Side-chain changes in a nanobody modelled against a Streptomyces DUF4232 protein

A proline, the first of two consecutive prolines in a target loop, lies against a tryptophan and a tyrosine of the starting nanobody. The target is the DUF4232 domain-containing protein of Streptomyces himalayensis, possibly a single domain of it, and the site also takes in several strands. All structures and verdicts on binding come from computed predictions of the interface, not from measurement.

Target sequence: MGLRAQTVTLTNCGKQPYRLNGYPSVRVLDENGKVMDGVKAVQGTDSIPMAPPEDAEPGPLILDPGESAQTNLVWRSGAQAGTYLRIAPAAGDEPVTVRVADPLDIGPEGELGATAWHMAEDETAPARPMTAAPTEGAAARR

Starting nanobody: QVQLVESGGGLVQAGGSLRLSCAASGSTRNIFLMGWYRQAPGKQRELVAAIWRGGATYYADSVKGRFTLSRDNAKNTVYLQMNSLKPEDTAVYYCNVNSDRQYWGQGTQVTVSS

In silico complex, binder last:
Amino acid sequence: MGLRAQTVTLTNCGKQPYRLNGYPSVRVLDENGKVMDGVKAVQGTDSIPMAPPEDAEPGPLILDPGESAQTNLVWRSGAQAGTYLRIAPAAGDEPVTVRVADPLDIGPEGELGATAWHMAEDETAPARPMTAAPTEGAAARR
Amino acid sequence: QVQLVESGGGLVQAGGSLRLSCAASGSTRNIFLMGWYRQAPGKQRELVAAIWRGGATYYADSVKGRFTLSRDNAKNTVYLQMNSLKPEDTAVYYCNVNSDRQYWGQGTQVTVSS
């Protein structure tokens, strides 16, 4: 049983500073777009067996236009196949749905840990255009 | 895409040491979790050690205290220092990288003779 991680990037494609704090709200959807009730997102990685400790502390961030923040999703591998992430910057915010590049192979415990939002490291060379504009409740998977 | 190049495997007597390296190239700016798995003949692949981009580490109980994982983020390279090797450490060791998706190395053989 392996240890998996996947980065999700939120980019401020708007014209104003965007405030971000704490943890994303995450749901996992199956191939039919149905919420997988057997999968529960938790804050941080402490409850994920054999996961390294979380390396970001929760706290306020301000994303100027064009800046990005990241969360890392961490889980133990298994047979529950997730196809989409429904993710919001915080609980209560408007979520977006993104298709994952590889299916999320989630273990029978069904726990998916999310690290606190942290500023993306400086990536001065543009590798790809900006994803969907996250004005409020939006997130883009990278 | 990410390409992984593993090195440092080989044959060593029990009690000896080896240092494995795994260098990532290609689209490397989003590499957050790197680590090593191993697979012995007739056994399932198991997680040996993992290191977060910020330096936090995990070690399997069977290697804790003997193996040390370190990471050079500027070179996107991870190193596994294996000390006090035992015959039961004999396996193919695979570098594993998690970023926007999962990537695996080709594997490098480590053989520990008694």

Numbering is sequential along each chain and follows no antibody scheme. Changes always refer to the binder. Each candidate is built from and compared with the reference, the best design up to that point.

(1) R29N+N30Y alters CDR1, where binder Arg29 rests on target Glu123 and Asn30 hydrogen-bonds to target Gln70. The candidate ranks better and becomes the reference. Asn29 hydrogen-bonds to target Asp122, while Tyr30 lies against target Thr7, Gln70 and Glu121 and hydrogen-bonds to Asn72. The ring probably helps by covering more surface while keeping a polar tip, although either change could be responsible.

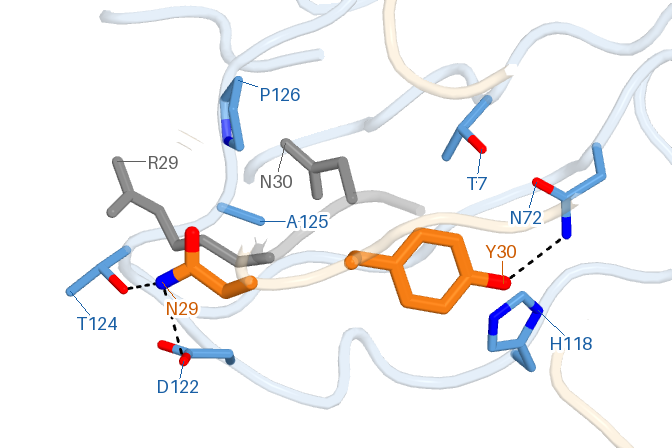
N30Y and R29N with target Thr7, Asn72, Asp122 and Pro126; in close-ups, old side chains are gray, new ones orange and target residues blue. Throughout, dashed lines are the polar contacts of just the one model drawn; the text counts only contacts that most of the models share.

(2) F32V+G54S replaces binder Phe32 in CDR1, which contacts target Ala5 and Asn72, and Gly54 in CDR2, which grazes target Asp55. This design is predicted to bind more tightly, and both changes are carried forward. Val32 keeps those contacts and adds target Gln6, and the Ser54 hydroxyl hydrogen-bonds to target Asp55. The pose shifts: binder Leu33 reaches target Pro52, binder Leu47 reaches target Met50, and binder Tyr30 moves its hydrogen bond from target Asn72 to Gln70. The smaller valine may allow this reseating, which appears to outweigh a lost backbone bond between binder Ser99 and target Thr7.

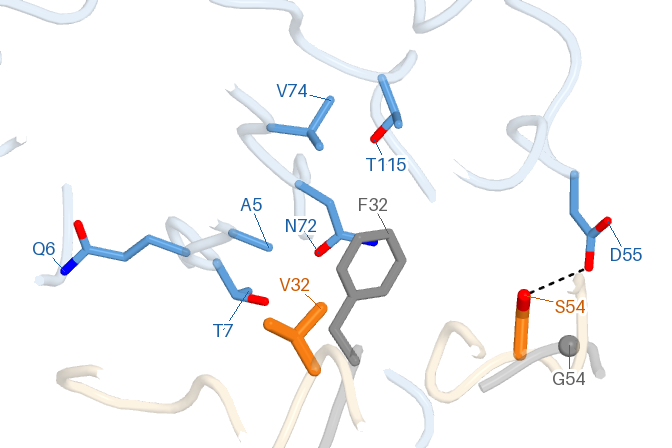
F32V and G54S with target Ala5, Gln6, Asp55 and Asn72.

(3) V32R+N96Y exchanges binder Val32, set against target Ala5, Gln6 and Asn72, and Asn96 in CDR3, at the fringe of target Leu3. The candidate ranks far worse. No reliable pose emerges, so crowding of the target strands by the larger side chains is only a conjecture.

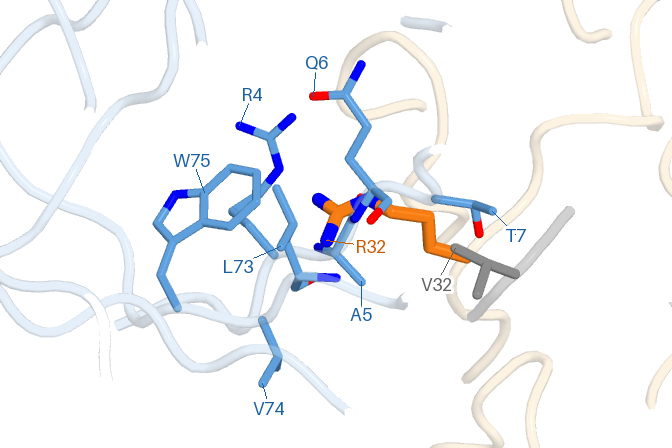
V32R, laid onto the reference pose, with target Ala5, Gln6, Thr7 and Val74.

(4) N29R+D100N restores arginine at binder position 29, where asparagine now has no lasting contact, and neutralizes CDR3 Asp100, which skims target Gln6, Ala101 and Asp102. A weaker binder is expected. Arg29 only brushes target Pro126, and Asn100 settles on target Ala101. Binder Tyr30 loses target Thr7 and Gln70, so a disturbed CDR1 may be the cost.

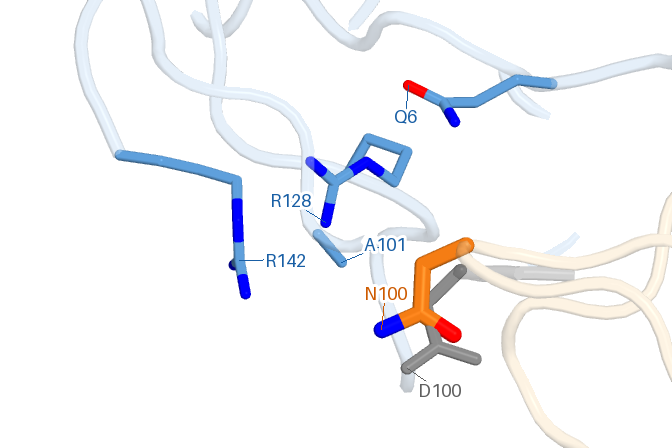
D100N with target Gln6, Ala101, Arg128 and Arg142.

(5) In L33P+I51Y, binder Leu33 of CDR1 gives up a position spanning target Leu3, Ala5 and Pro52, whereas Ile51 of CDR2 hardly meets that proline. The pair is predicted to be severely damaging, and the complex cannot be placed with confidence. Proline would shorten the hydrophobic reach and constrain the backbone, while tyrosine might disturb the base of CDR2.

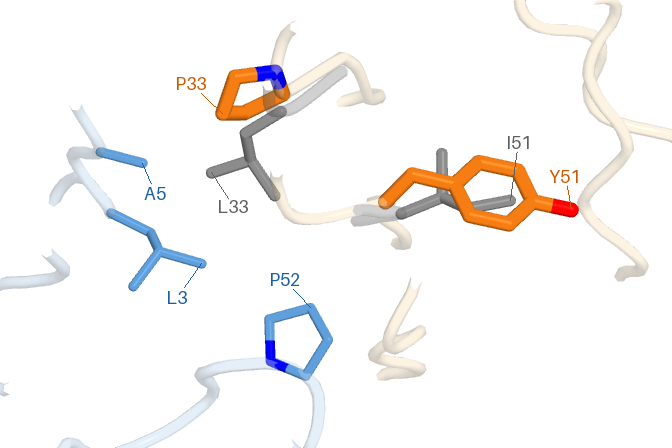
L33P and I51Y, laid onto the reference pose, with target Leu3, Ala5 and Pro52.

(6) Y58N+D100N+Q102E changes CDR2 Tyr58, which covers target Met50 and Pro52, the loosely engaged binder Asp100, and CDR3 Gln102, which lies along target Arg4. The combination is predicted to be advantageous and becomes the reference. Asn58 keeps the tyrosine's contacts and adds a hydrogen bond to the backbone of target Ala51. Glu102 forms a salt bridge with target Arg4 and a backbone hydrogen bond to target Asp102. Asn100 contacts target Ala101, and binder Ala60 gains target Met50. The new polar pairings are plausible causes, especially as D100N also appears in the lower-ranked candidate 4, but no change is isolated.

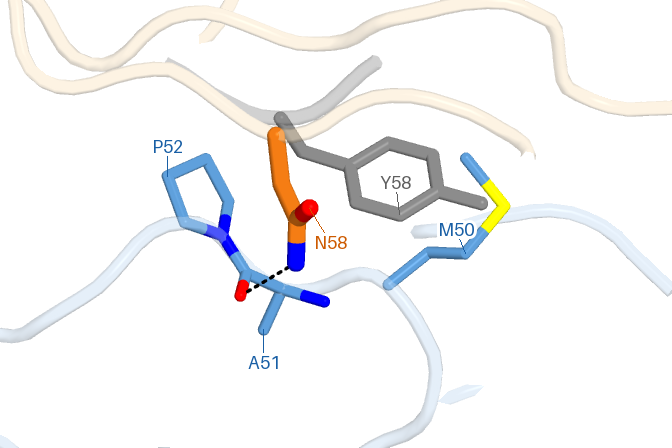
Y58N with target Met50, Ala51 and Pro52.

(7) Y30W+N58L replaces binder Tyr30, which touches target Thr7 and Pro126 and bonds to Gln70, and binder Asn58, the partner of the target Ala51 backbone. Binding is predicted to be much weaker. Trp30 lies on target Thr9, Gln70, Pro126 and Pro129, and Leu58 retains target Met50 and Pro52, but neither keeps its hydrogen bond. Binder Leu33 and Ala50 also leave target Pro52. Hydrophobic surface seems a poor substitute for these polar contacts.

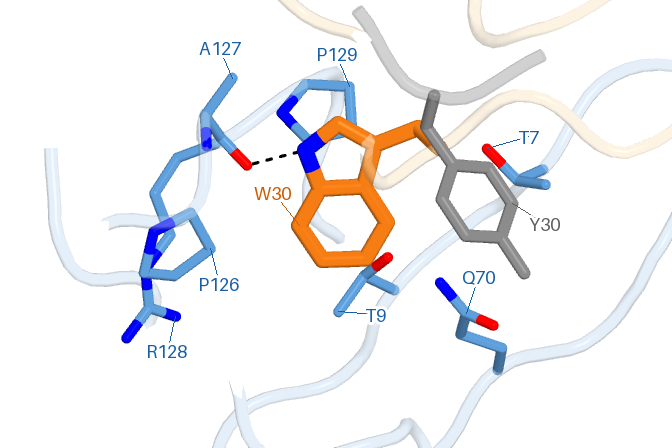
Y30W with target Thr7, Thr9, Gln70, Pro126 and Pro129.

(8) L33V+N100K shortens binder Leu33, which bridges target Leu3, Ala5 and Pro52, and lengthens Asn100, beside target Ala101. The result ranks far worse. Val33 merely grazes target Ala5, Lys100 scarcely reaches target Gln6, and binder Trp52 and Asn58 each lose some packing. Valine is probably too short to fill this hydrophobic patch, though the lysine may contribute.

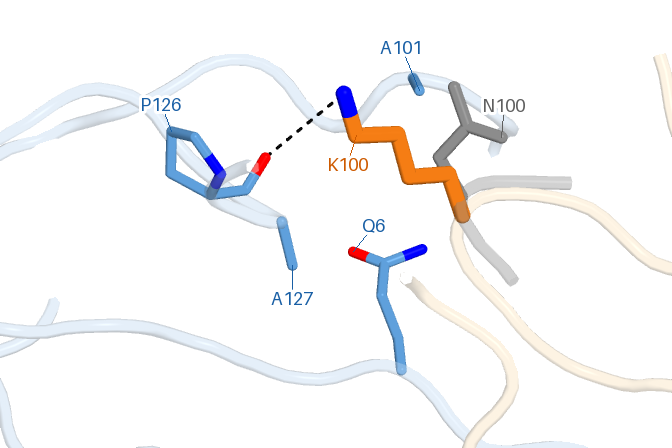
N100K with target Gln6, Ala101, Pro126 and Ala127.

(9) W52T+N58F+N100R includes CDR2 Trp52, which packs against target Ala5, Pro52, Asn72 and Val74 and hydrogen-bonds to the backbone of Pro52 and Pro53. Binder Asn58 sits on the same target loop, and Asn100 on target Ala101. The candidate is expected to be a much weaker binder. It has no dependable pose; threonine could hardly replace the indole's broad surface, but the other changes confound that reading.

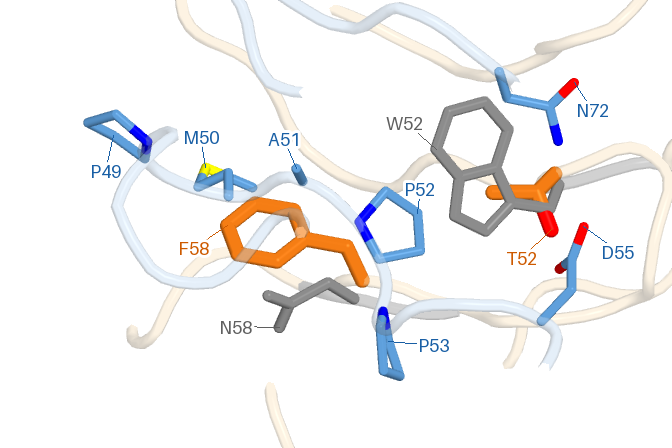
W52T and N58F, laid onto the reference pose, with target Met50, Ala51, Pro52 and Pro53.

(10) S54G+T57Y+N98R affects binder Ser54, bonded to target Asp55, and Thr57, on the edge of target Pro52 and Pro53. It also replaces CDR3 Asn98, which hydrogen-bonds to target Arg4 and the Ala5 backbone. The set is predicted to be highly damaging, and its pose is uncertain. Glycine removes the hydroxyl, and Arg98 would bring a like charge toward target Arg4, either of which could matter.

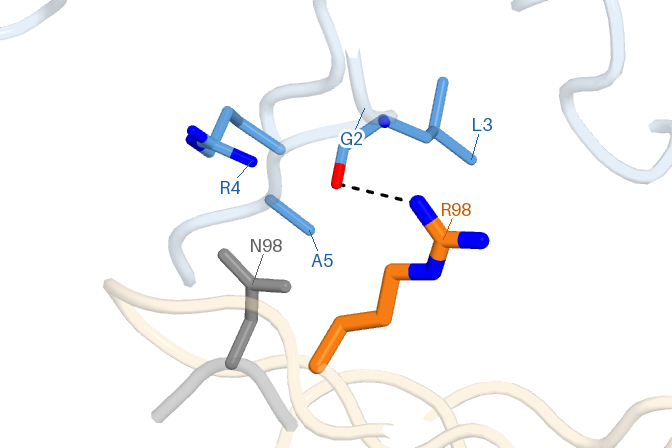
N98R with target Gly2, Leu3, Arg4 and Ala5.

(11) A50F+N98I enlarges CDR2 Ala50, against target Pro52, and substitutes binder Asn98, bonded to target Arg4 and Ala5. This candidate ranks worse. Phe50 still meets the proline, and Ile98 lies along target Leu3, Arg4 and Ala5 without hydrogen bonds. The pose moves, pulling binder Leu33 off target Leu3 and Ala5. The strand may need a polar partner, or the phenyl ring may push the binder aside.

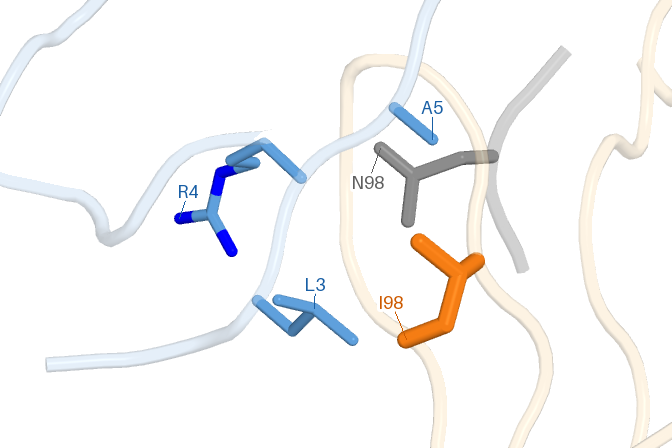
N98I with target Leu3, Arg4 and Ala5.

(12) N58Q+E102N lengthens binder Asn58, bonded to target Ala51, and replaces Glu102, paired with target Arg4. The design is predicted to bind far more weakly. In a shifted pose neither new residue holds a consistent contact, and binder Asn98 loses its bond to target Arg4. Side-chain length at position 58 and charge at position 102 may both be important.

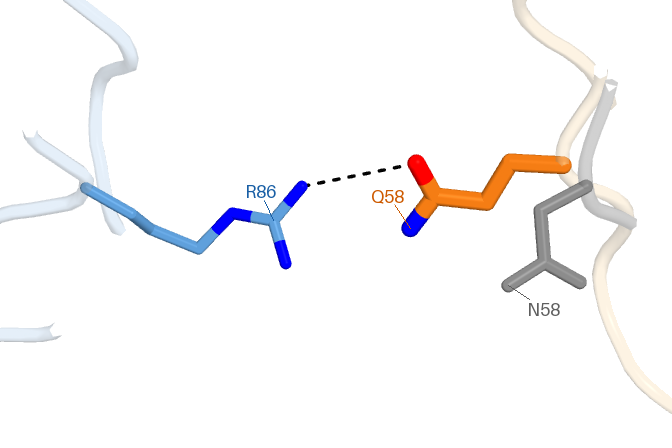
N58Q, with the reference binder laid onto the new pose, and target Arg86.

(13) W52P+R101K exchanges binder Trp52, between the target's proline loop and strands, and CDR3 Arg101, which contacts target Ala101 and forms a salt bridge with Asp102. The ranking is much worse. The new proline touches only target Pro52, and Lys101 meets target Asp102 without the salt bridge. Binder Tyr30 and Val32 also lose contacts, suggesting that removing these anchors loosens CDR1 as well.

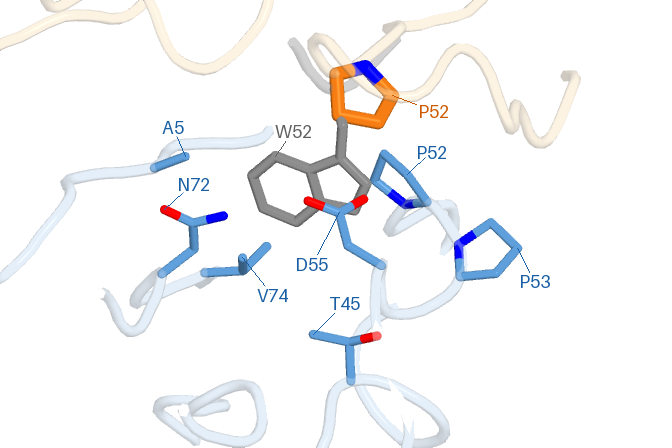
W52P with target Ala5, Pro52, Pro53, Asn72 and Val74.

(14) V32N+W52F+N98E alters binder Val32, on target Ala5 and Asn72, together with Trp52 and Asn98, which bond to the target's proline loop and Arg4 strand respectively. A far weaker binder is expected. Asn32 hydrogen-bonds to target Asn72. Phe52 preserves much of the packing but, lacking the indole NH, makes no bond to the loop. Glu98 contacts target Ala5, including backbone to backbone, yet forms no salt bridge with Arg4. Aromatic character or complementary charge alone apparently does not ensure a fit.

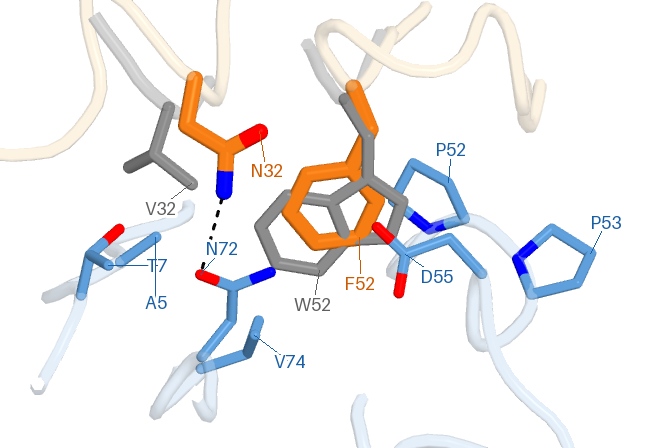
W52F and V32N with target Ala5, Pro52, Pro53, Asn72 and Val74.

(15) I51L+S99M involves two marginal binder residues, Ile51 near target Pro52 and CDR3 Ser99 near target Ala5 and Gln6. The candidate is predicted to bind more weakly. Both replacements stay marginal, so their own contacts do not explain the result. The effect may be indirect, since binder Tyr30 loses target Thr7 and Gln70 and binder Asn100 loses target Ala101.

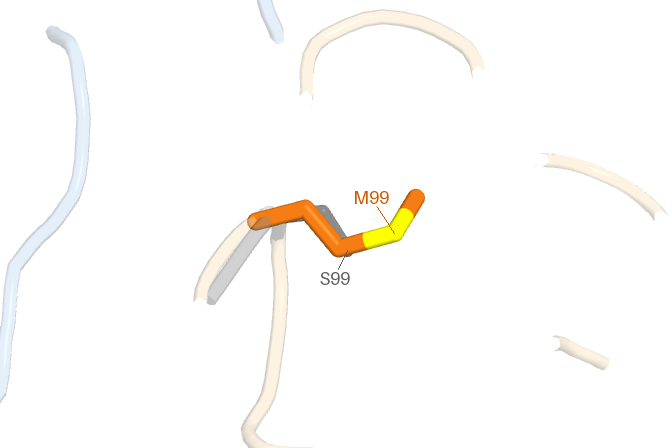
S99M, with no target residue near enough to be drawn.

(16) Y30F+W52H+T57W removes the binder Tyr30 hydroxyl from beside target Gln70, shrinks Trp52 at target Pro52 and Val74, and enlarges Thr57 near target Pro53. These changes are predicted to be very damaging. The binder shifts, none of the new rings keeps a stable contact, and binder Ser54 parts from target Asp55. Weakening CDR1 and CDR2 anchors together is a likely reason.

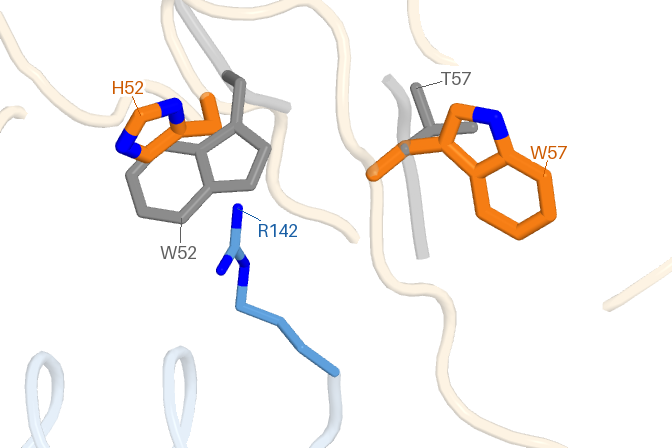
W52H and T57W, with the reference binder laid onto the new pose, and target Arg142.

(17) S54R+Y59L replaces binder Ser54, hydrogen-bonded to target Asp55, and CDR2 Tyr59, which just brushes target Met50. The pair is predicted to be tolerated, ranking about level with the reference, which is retained. Arg54 lies against target Asp55 and His118 and forms a salt bridge with Glu121, while Leu59 remains peripheral. The new ion pair may offset the loss of the serine's bond and of that between binder Asn58 and target Ala51.

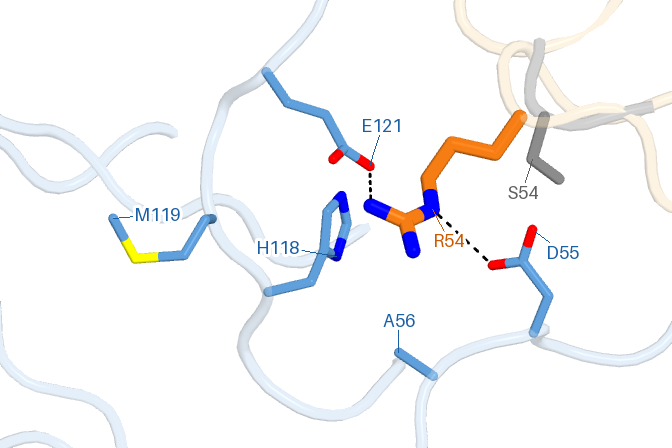
S54R with target Asp55, His118 and Glu121.

(18) L33W+N100G enlarges binder Leu33, on target Leu3, Ala5 and Pro52, and strips the side chain from Asn100, on target Ala101. The candidate ranks worse. Trp33 trades target Ala5 for Val74, and Gly100 makes a backbone hydrogen bond with target Ala5. As the pose shifts, binder Tyr37 moves from target Gly2 to Met50, and binder Tyr30 loses target Thr7 and Gln70. The indole may be too bulky to preserve the reference seating.

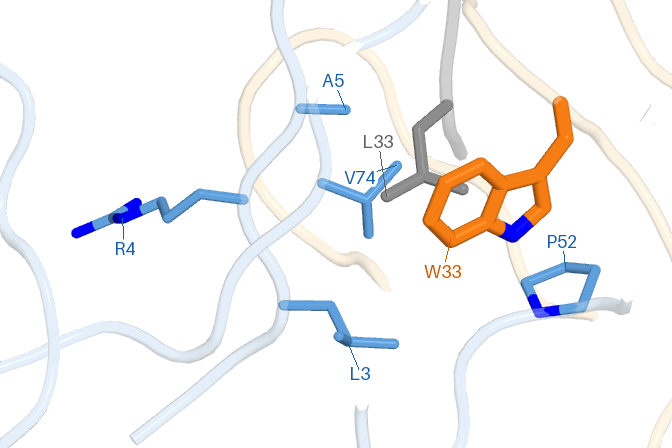
L33W with target Leu3, Ala5, Pro52 and Val74.

The best design overall is candidate 6, carrying R29N+N30Y+F32V+G54S+Y58N+D100N+Q102E. It ranks far better than the start, and its interface is predicted with confidence.

Final nanobody: QVQLVESGGGLVQAGGSLRLSCAASGSTNYIVLMGWYRQAPGKQRELVAAIWRSGATNYADSVKGRFTLSRDNAKNTVYLQMNSLKPEDTAVYYCNVNSNREYWGQGTQVTVSS

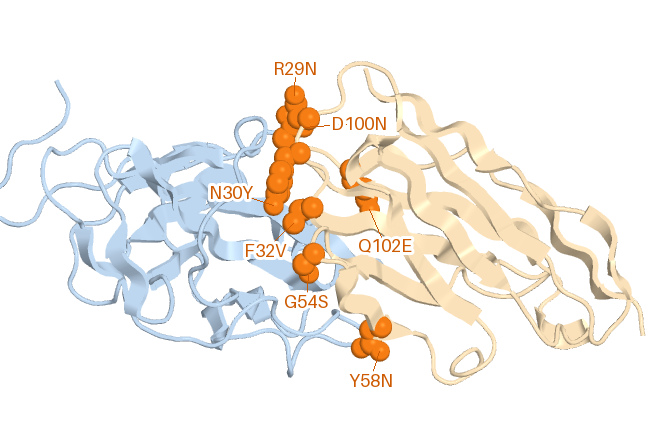
The final complex, with the target pale blue, the binder pale orange and side chains that differ from the start as orange spheres.

Because every candidate combines changes, preferences at single positions remain inferences. The predictions favor a hydrophobic center around target Leu3, Ala5, Pro52 and Val74, filled by tryptophan at binder position 52, leucine at 33 and a compact valine at 32. Framework Tyr37 and Leu47, never varied, support it at target Leu3.

Around this center, the predictions favor polar groups of the right reach: binder Tyr30 for target Gln70, binder Asn58 for the target Ala51 backbone, and binder Asn98 for target Arg4 and Ala5. Binder Glu102 and Arg101 complement the charges of target Arg4 and Asp102. Binder position 54 appears more permissive, accepting serine or arginine near target Asp55. The predictions disfavor replacing binder Trp52, resizing Leu33, exchanging the asparagines at 58 and 98 for larger or nonpolar residues, and giving up the CDR3 salt bridges.